User: What surface does the binder cover on this PB1 domain-containing protein from Paniceae?

Target: MDPNSTFLVKVKLFGNPTRKELKPVEFDKVIDCDLINFMDFIQSIVDQYPPGYLEVAHIQYYDEELKTFPEVECDKDLMSMFAKHGQTKVVLMFIQYCHHLNHMSVSVSGTIMFKTSLEA

Starting binder, a 63-residue minibinder: NPMSPEEIRDENLILRLAALAEIMSWEELEEIFLKNMKGPGLREKLRRLRRFVEERRREAARQ

Computed backbone of the complex, before any changes:
Amino acid sequence: MDPNSTFLVKVKLFGNPTRKELKPVEFDKVIDCDLINFMDFIQSIVDQYPPGYLEVAHIQYYDEELKTFPEVECDKDLMSMFAKHGQTKVVLMFIQYCHHLNHMSVSVSGTIMFKTSLEA
Amino acid sequence: NPMSPEEIRDENLILRLAALAEIMSWEELEEIFLKNMKGPGLREKLRRLRRFVEERRREAARQ
């Protein structure tokens, strides 16, 4: 991996808040920003930690400089996130699964990514 | 749940900040909260954050 384009993404993944679970699932992803796009990044997480029925992902990272949580909804946002962390190469990311009826800021890309089957 | 969009936004921010309790002081968490939380009832929401931070730290101490 090229160290100049490789980032450690520390993910805190929260399930639907109605499930009364306060503790996120925590895991790390080592990402080469020159080889990844947003849809593939999210799909890799969903494959391992699938959302519930009709749940969508809301993705944010911590911006230590501004003390805010910018959203990641597309390739441009993902690349901006990596550019912001060019010195540290470490990103704190927060992913929240939420039912699409309860999540008013759901992006179209997020909705497409997280349709789940009712096969059970 | 019957949460409004604003309540969902507020709860998600509180949960994110509580998840940082193990690497940030209360003073740092309070600063970030005040920077990002909008709308009425800030005192009640800050109290809710403090409760989640204390619970998160209690759970971490059991490990």
């Amino acid at each position: 991996m090229d160290p100049n384009s490789t980032f450690l993404v520390k993910v805190k993944l929260f399930g639907n808040p109605t499930r009364k679970e306060l503790k996120p699932v925590e895991f790390d992803k080592v990402i080469d920003c020159d080889l990844i796009n947003f849809m593939d990044f999210i799909q890799s997480i969903v494959d391992q930690y699938p959302p519930g029925y009709l749940e969508v992902a809301h993705i944010q990272y911590y911006d230590e400089e501004l003390k805010t949580f910018p959203e990641v909804e597309c390739d441009k946002d993902l690349m901006s996130m990596f550019a912001k962390h060019g010195q540290t190469k470490v990103v704190l990311m927060f992913i929240q699964y939420c039912h699409h009826l309860n999540h008013m800021s759901v992006s179209v890309s997020g909705t497409i990514m997280f349709k789940t089957s009712l096969e059970a | 749940n019957p949460m409004s969009p604003e309540e969902i936004r507020d709860e998600n921010l509180i949960l994110r900040l509580a998840a940082l309790a193990e690497i940030m002081s209360w003073e740092e968490l309070e600063e970030i909260f005040l920077k990002n939380m909008k709308g009425p009832g800030l005192r009640e929401k800050l109290r809710r954050l403090r409760r989640f931070v204390e619970e998160r730290r209690r759970e971490a101490a059991r490990q």

Reply: It covers the target's strand residues Lys12, Phe14, Gln60, Leu92 and Phe94 and loop residues Tyr62, Lys67 and Phe69, mainly using its first two helices. All structures and binding effects here are computed, not measured.

User: The first trial puts isoleucine in place of the binder's Arg16, which hydrogen-bonds to target Gln60 and rests against Phe69 and Phe94. What happens?

Reply: The substitution is predicted to be beneficial, and this design becomes the template for further substitutions. The pose shifts and the hydrogen bond goes, but Ile16 keeps both aromatic contacts. A nonpolar side chain probably suits those rings better than a charged one.

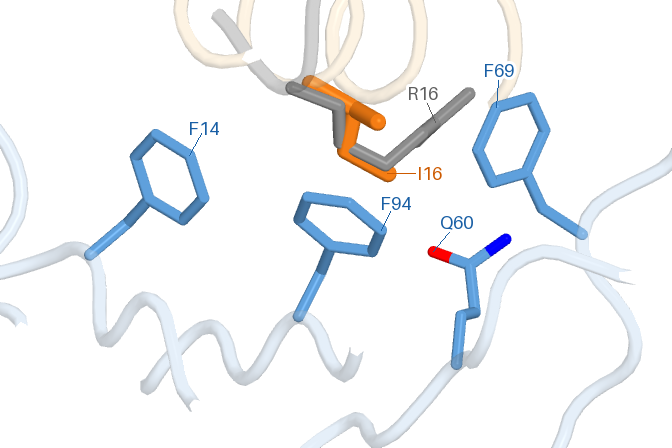
Isoleucine in place of Arg16 near target Gln60, Phe69 and Phe94, with the old side chain gray, the new orange and target residues blue. These views use one predicted model apiece and draw its polar contacts as dashes; the discussion ignores those that don't recur across predictions.

User: What about tyrosine in place of Arg56, in helix three, which grazes target Pro24?

Reply: It underperforms badly in silico and is dropped. No reliable pose emerges, so contacts cannot explain why.

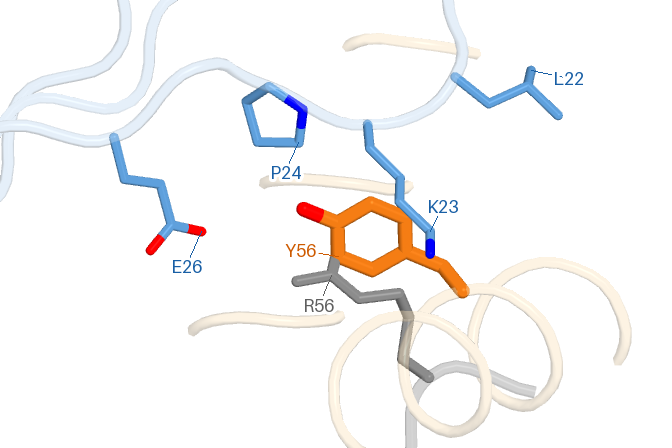
Tyrosine in place of Arg56, overlaid on the earlier pose near target Lys23 and Pro24.

User: And glutamate in place of Leu13, which lies against target Phe69 from helix one?

Reply: This is predicted to impair binding, so leucine stays. Glu13 only brushes the ring, probably a poor partner for a carboxylate.

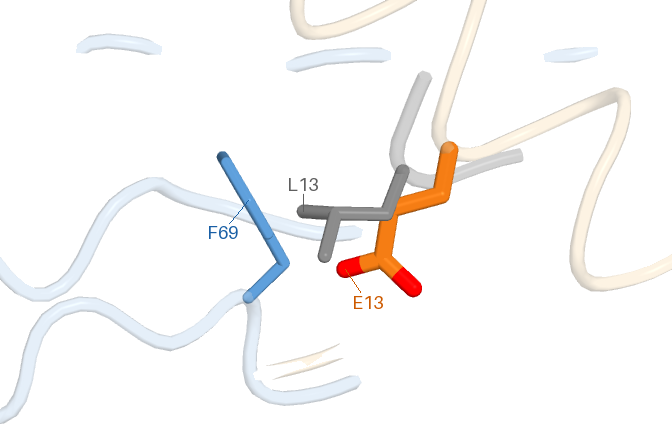
Glutamate in place of Leu13, beside target Phe69.

User: Aspartate in place of Ile23, a loop residue skimming target Leu92?

Reply: It is predicted to be neutral, leaving the template unchanged. Asp23 makes faint contact with target Lys12, apparently trading one marginal contact for another.

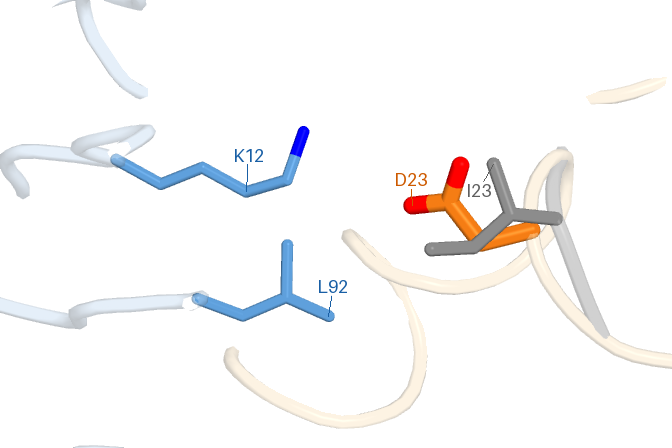
Aspartate in place of Ile23, near target Lys12 and Leu92.

User: Next come methionine in place of both Leu13 and Ala19, histidine in place of Leu20 and leucine in place of Met24. On the target, Leu13 touches Phe69, Ala19 touches Lys12 and Phe14, Leu20 meets Phe69 and Phe94, and Met24 meets Tyr62.

Reply: The predicted effect is negligible, and none is kept. In a different pose, Met13 loses contact, Met19 reaches the target's Phe14 and Phe94 through Gln96, His20 adds a hydrogen bond to Gln60, and Leu24 moves to Phe69. Gains and losses may cancel.

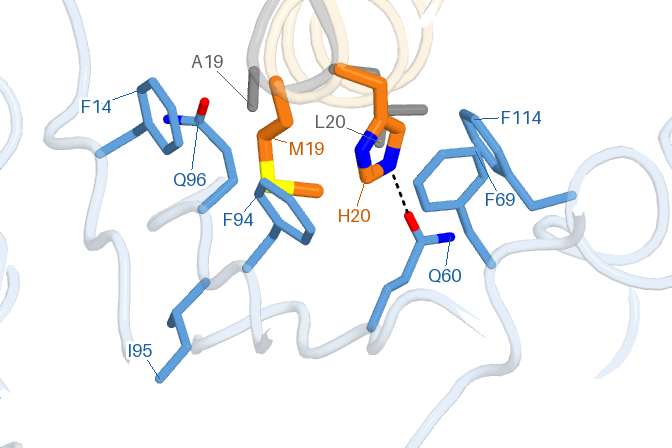
Methionine in place of Ala19 and histidine in place of Leu20, near target Phe14, Gln60 and Phe94, with the old binder overlaid on the new pose.

User: What of tyrosine in place of Met3, alanine in place of Arg9, glycine in place of Leu20 and glutamine in place of Ile23? Met3 has no lasting contact, Arg9 and Ile23 graze target Val106 and Leu92 respectively, and Leu20 meets both rings, Phe69 and Phe94.

Reply: The set is predicted to be strongly deleterious and is discarded. The pose shifts, Ala9 and Gly20 make no lasting contact, and Tyr3 and Gln23 merely brush the target. Glycine removes nonpolar packing and can weaken helices, making it a suspect, though unproven.

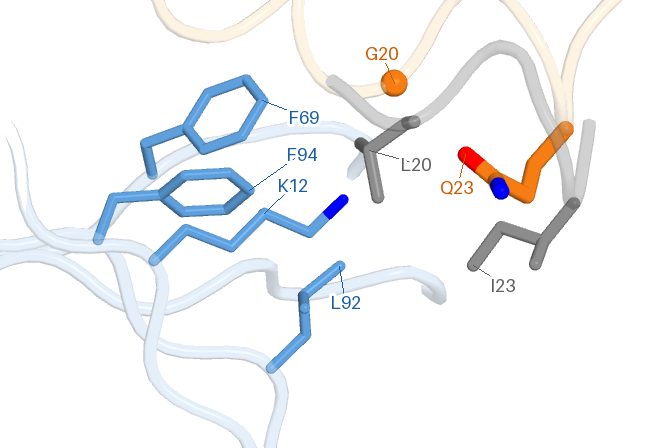
Glycine in place of Leu20 and glutamine in place of Ile23, near target Lys12, Phe69 and Phe94.

User: Asparagine in place of Ala19, which sits against target Lys12 and Phe14?

Reply: It performs about equally in silico, so the template stands. Asn19 touches the target's Phe14 and Pro24, hydrogen-bonds to its Leu22 backbone, and bonds to its Lys12 through the binder's own backbone. The cost of shedding water may offset these bonds.

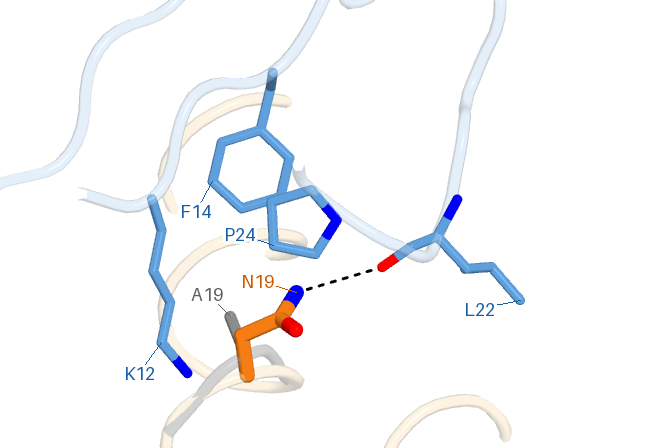
Asparagine in place of Ala19, among target Lys12, Phe14, Leu22 and Pro24.

User: Consider valine in place of Ile8, glutamate in place of Ile16, methionine in place of Glu28 and glutamine in place of Lys35. Ile8 contacts target Val106, Ile16 both rings and Lys35 target Lys67, while Glu28 has no stable partner.

Reply: The predicted effect is sharply negative, and the set is rejected. No dependable pose forms. A charge against the rings at position 16 is a plausible cause, but is not isolated.

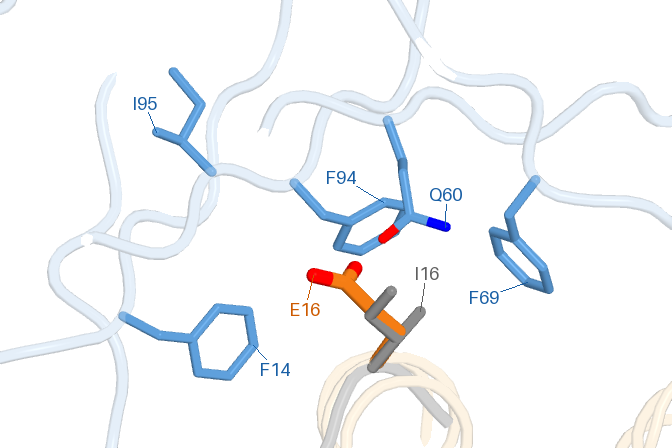
Glutamate in place of Ile16, overlaid on the earlier pose near target Phe69 and Phe94.

User: And valine in place of Leu20, phenylalanine in place of Ile23, tyrosine in place of Met24 and arginine in place of Glu59? On the target, these respectively meet both rings, graze Leu92, contact Tyr62 and form a salt bridge with Lys23.

Reply: Together they are predicted to impair binding severely, so none carries forward. Val20 keeps only Phe94, Phe23 makes no lasting contact, Tyr24 scarcely reaches Tyr62, and Arg59 loses the salt bridge. These losses probably add up.

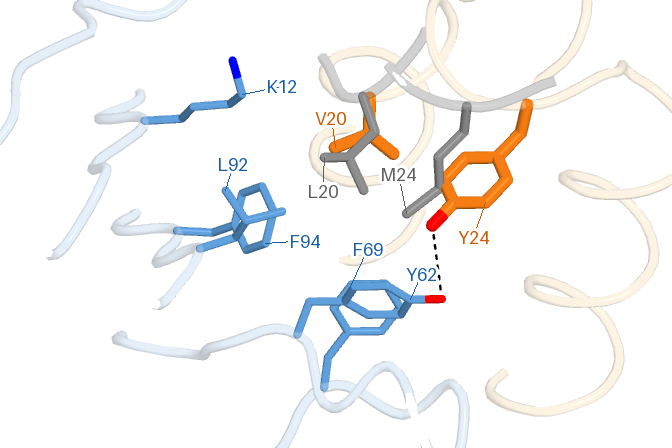
Valine in place of Leu20 and tyrosine in place of Met24, near target Tyr62, Phe69 and Phe94.

User: Serine in place of Ala19, by target Lys12 and Phe14?

Reply: This outperforms the template in silico and replaces it. Ser19 keeps both contacts, and its backbone hydrogen-bonds to Lys12. Asparagine makes that bond without benefit, so serine's small size probably matters too.

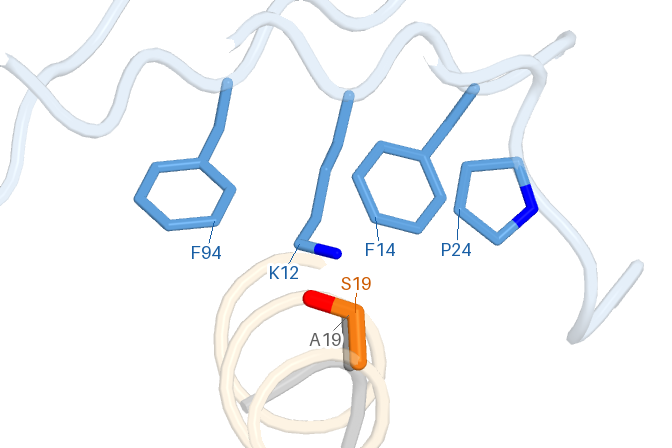
Serine in place of Ala19, beside target Lys12 and Phe14.

User: Then isoleucine in place of Ser19, with those contacts and that bond?

Reply: It is predicted to be deleterious, and serine remains. Ile19 adds contact with target Pro24 but loses the hydrogen bond, perhaps because its branched side chain changes the fit.

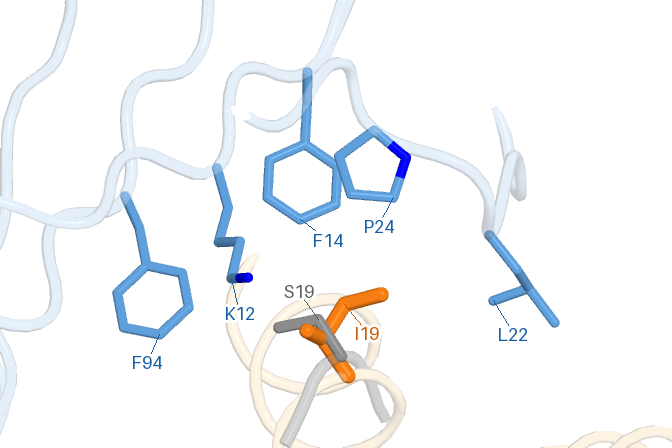
Isoleucine in place of Ser19, near target Lys12, Phe14 and Pro24.

User: What about glutamate in place of Ile8, arginine in place of Met37, leucine in place of Phe52 and tyrosine in place of Arg56? Ile8 now grazes target Asn102, Met37 lacks a partner, Phe52 touches target Leu22, and Arg56 hydrogen-bonds to that leucine's backbone.

Reply: The combination is predicted to improve binding, and all four enter the template. Glu8 settles against Asn102 and Tyr56 against target Lys23, while Arg37 and Leu52 make no lasting contact. Tyr56 alone fares badly on the earlier template, so its effect seems to depend on context, and no single substitution earns the credit.

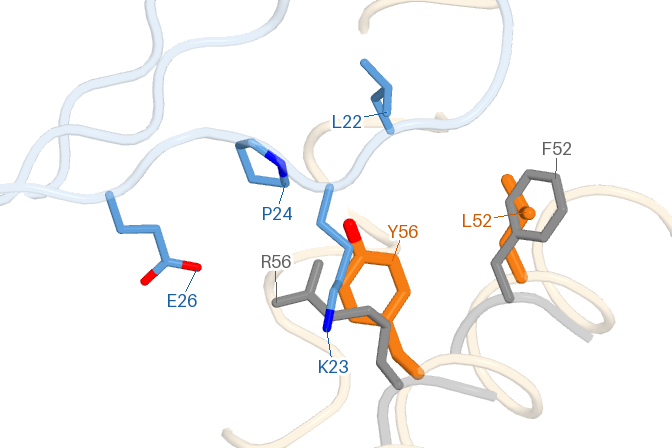
Tyrosine in place of Arg56 and leucine in place of Phe52, near target Leu22 and Lys23.

User: Now threonine in place of Ile16, isoleucine in place of Leu17, glutamine in place of Ile23 and valine in place of Glu59? Ile16 meets both rings, Leu17 touches target Phe69, Ile23 now lacks a partner, and Glu59 brushes target Lys23.

Reply: This variant underperforms heavily in silico and is set aside. It has no trustworthy pose. Disturbed packing around Phe69 is one possible reason.

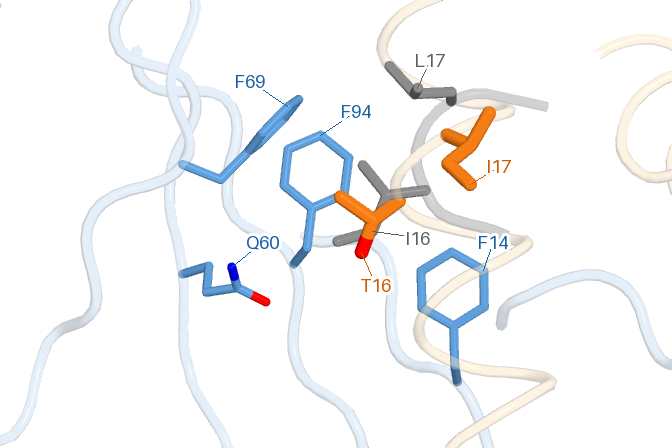
Threonine in place of Ile16 and isoleucine in place of Leu17, overlaid on the earlier pose near target Phe69 and Phe94.

User: Valine in place of Leu42, in helix three, with no stable target contact?

Reply: The predicted effect is strongly negative, so leucine stays. No reliable pose emerges. Interface contacts cannot explain this, but valine may destabilize the binder's fold.

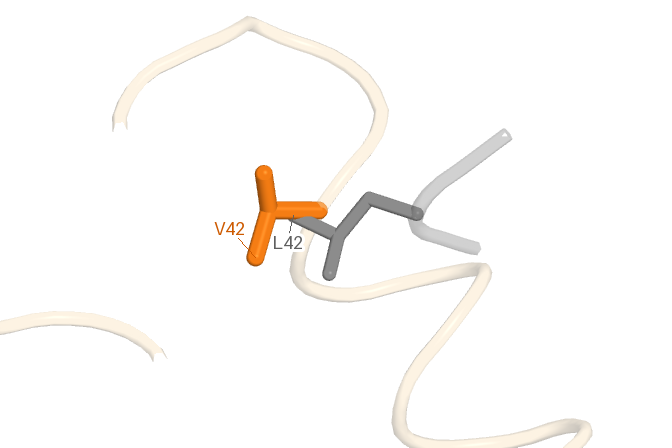
Valine in place of Leu42, overlaid on the earlier pose, with no target residue close enough to draw.

User: Glutamate in place of Ile23, still without a partner?

Reply: Like aspartate, it is predicted to be neutral and is not adopted. Glu23 only skims target Lys12, probably too lightly to matter.

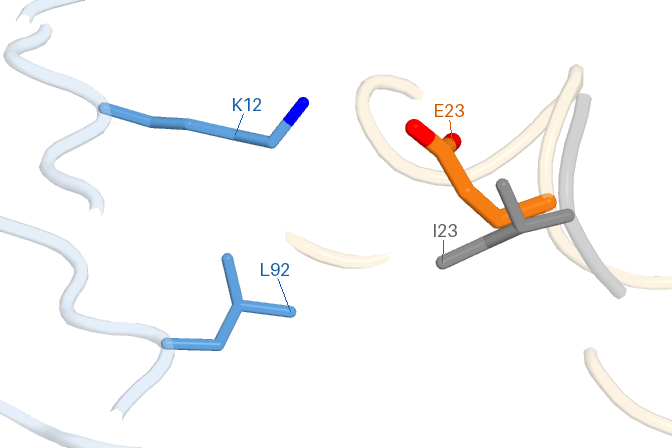
Glutamate in place of Ile23, near target Lys12 and Leu92.

User: Arginine in place of Glu11, in helix one, also without lasting target contact?

Reply: It is predicted to be highly deleterious, and the template stays. No credible pose forms. The charge reversal may disturb the binder or repel the target's lysines, but contacts cannot say.

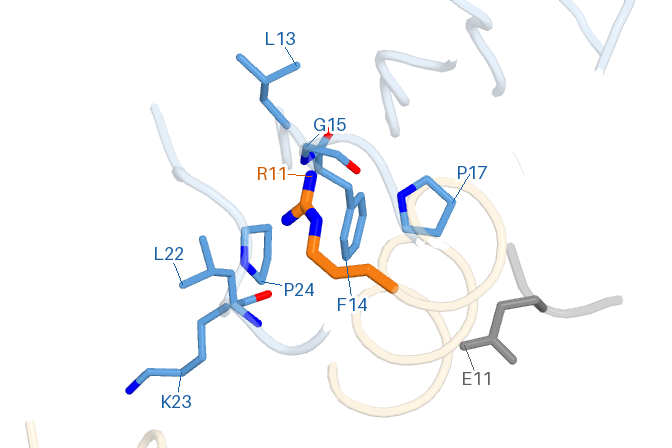
Arginine in place of Glu11, overlaid on the earlier pose near target Phe14, Pro17 and Lys23.

User: Which design comes out best?

Reply: The template carrying Glu8, Ile16, Ser19, Arg37, Leu52 and Tyr56 far outperforms the start in silico, with a confidently predicted interface.

Final binder: NPMSPEEERDENLILILASLAEIMSWEELEEIFLKNRKGPGLREKLRRLRRLVEEYRREAARQ

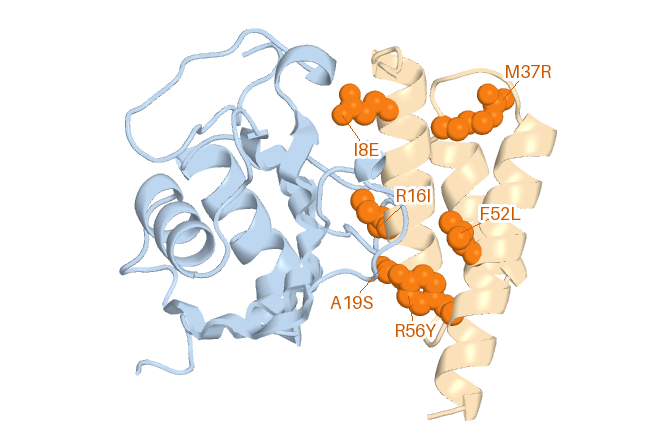
The final complex, with the target pale blue, the binder pale orange and side chains differing from the start as orange spheres.

User: What does this target want from a binder?

Reply: The predictions favor nonpolar side chains at binder positions 13, 16, 17 and 20 over the target's Phe69 and Phe94, and a small serine at 19 beside its Lys12 and Phe14. The binder's Leu15 also covers Phe14, its Met24 and Ile32 cover Tyr62, and its Lys35 and Asn36 engage Lys67. Binder Glu8 and Tyr56 add contacts, though they are favored only within a group, while position 23 tolerates acids.

The predictions disfavor charge against the aromatic rings, isoleucine at 19, and probably a shortened side chain at 20. They also favor keeping the binder's Glu11 and Leu42, although neither steadily touches the target.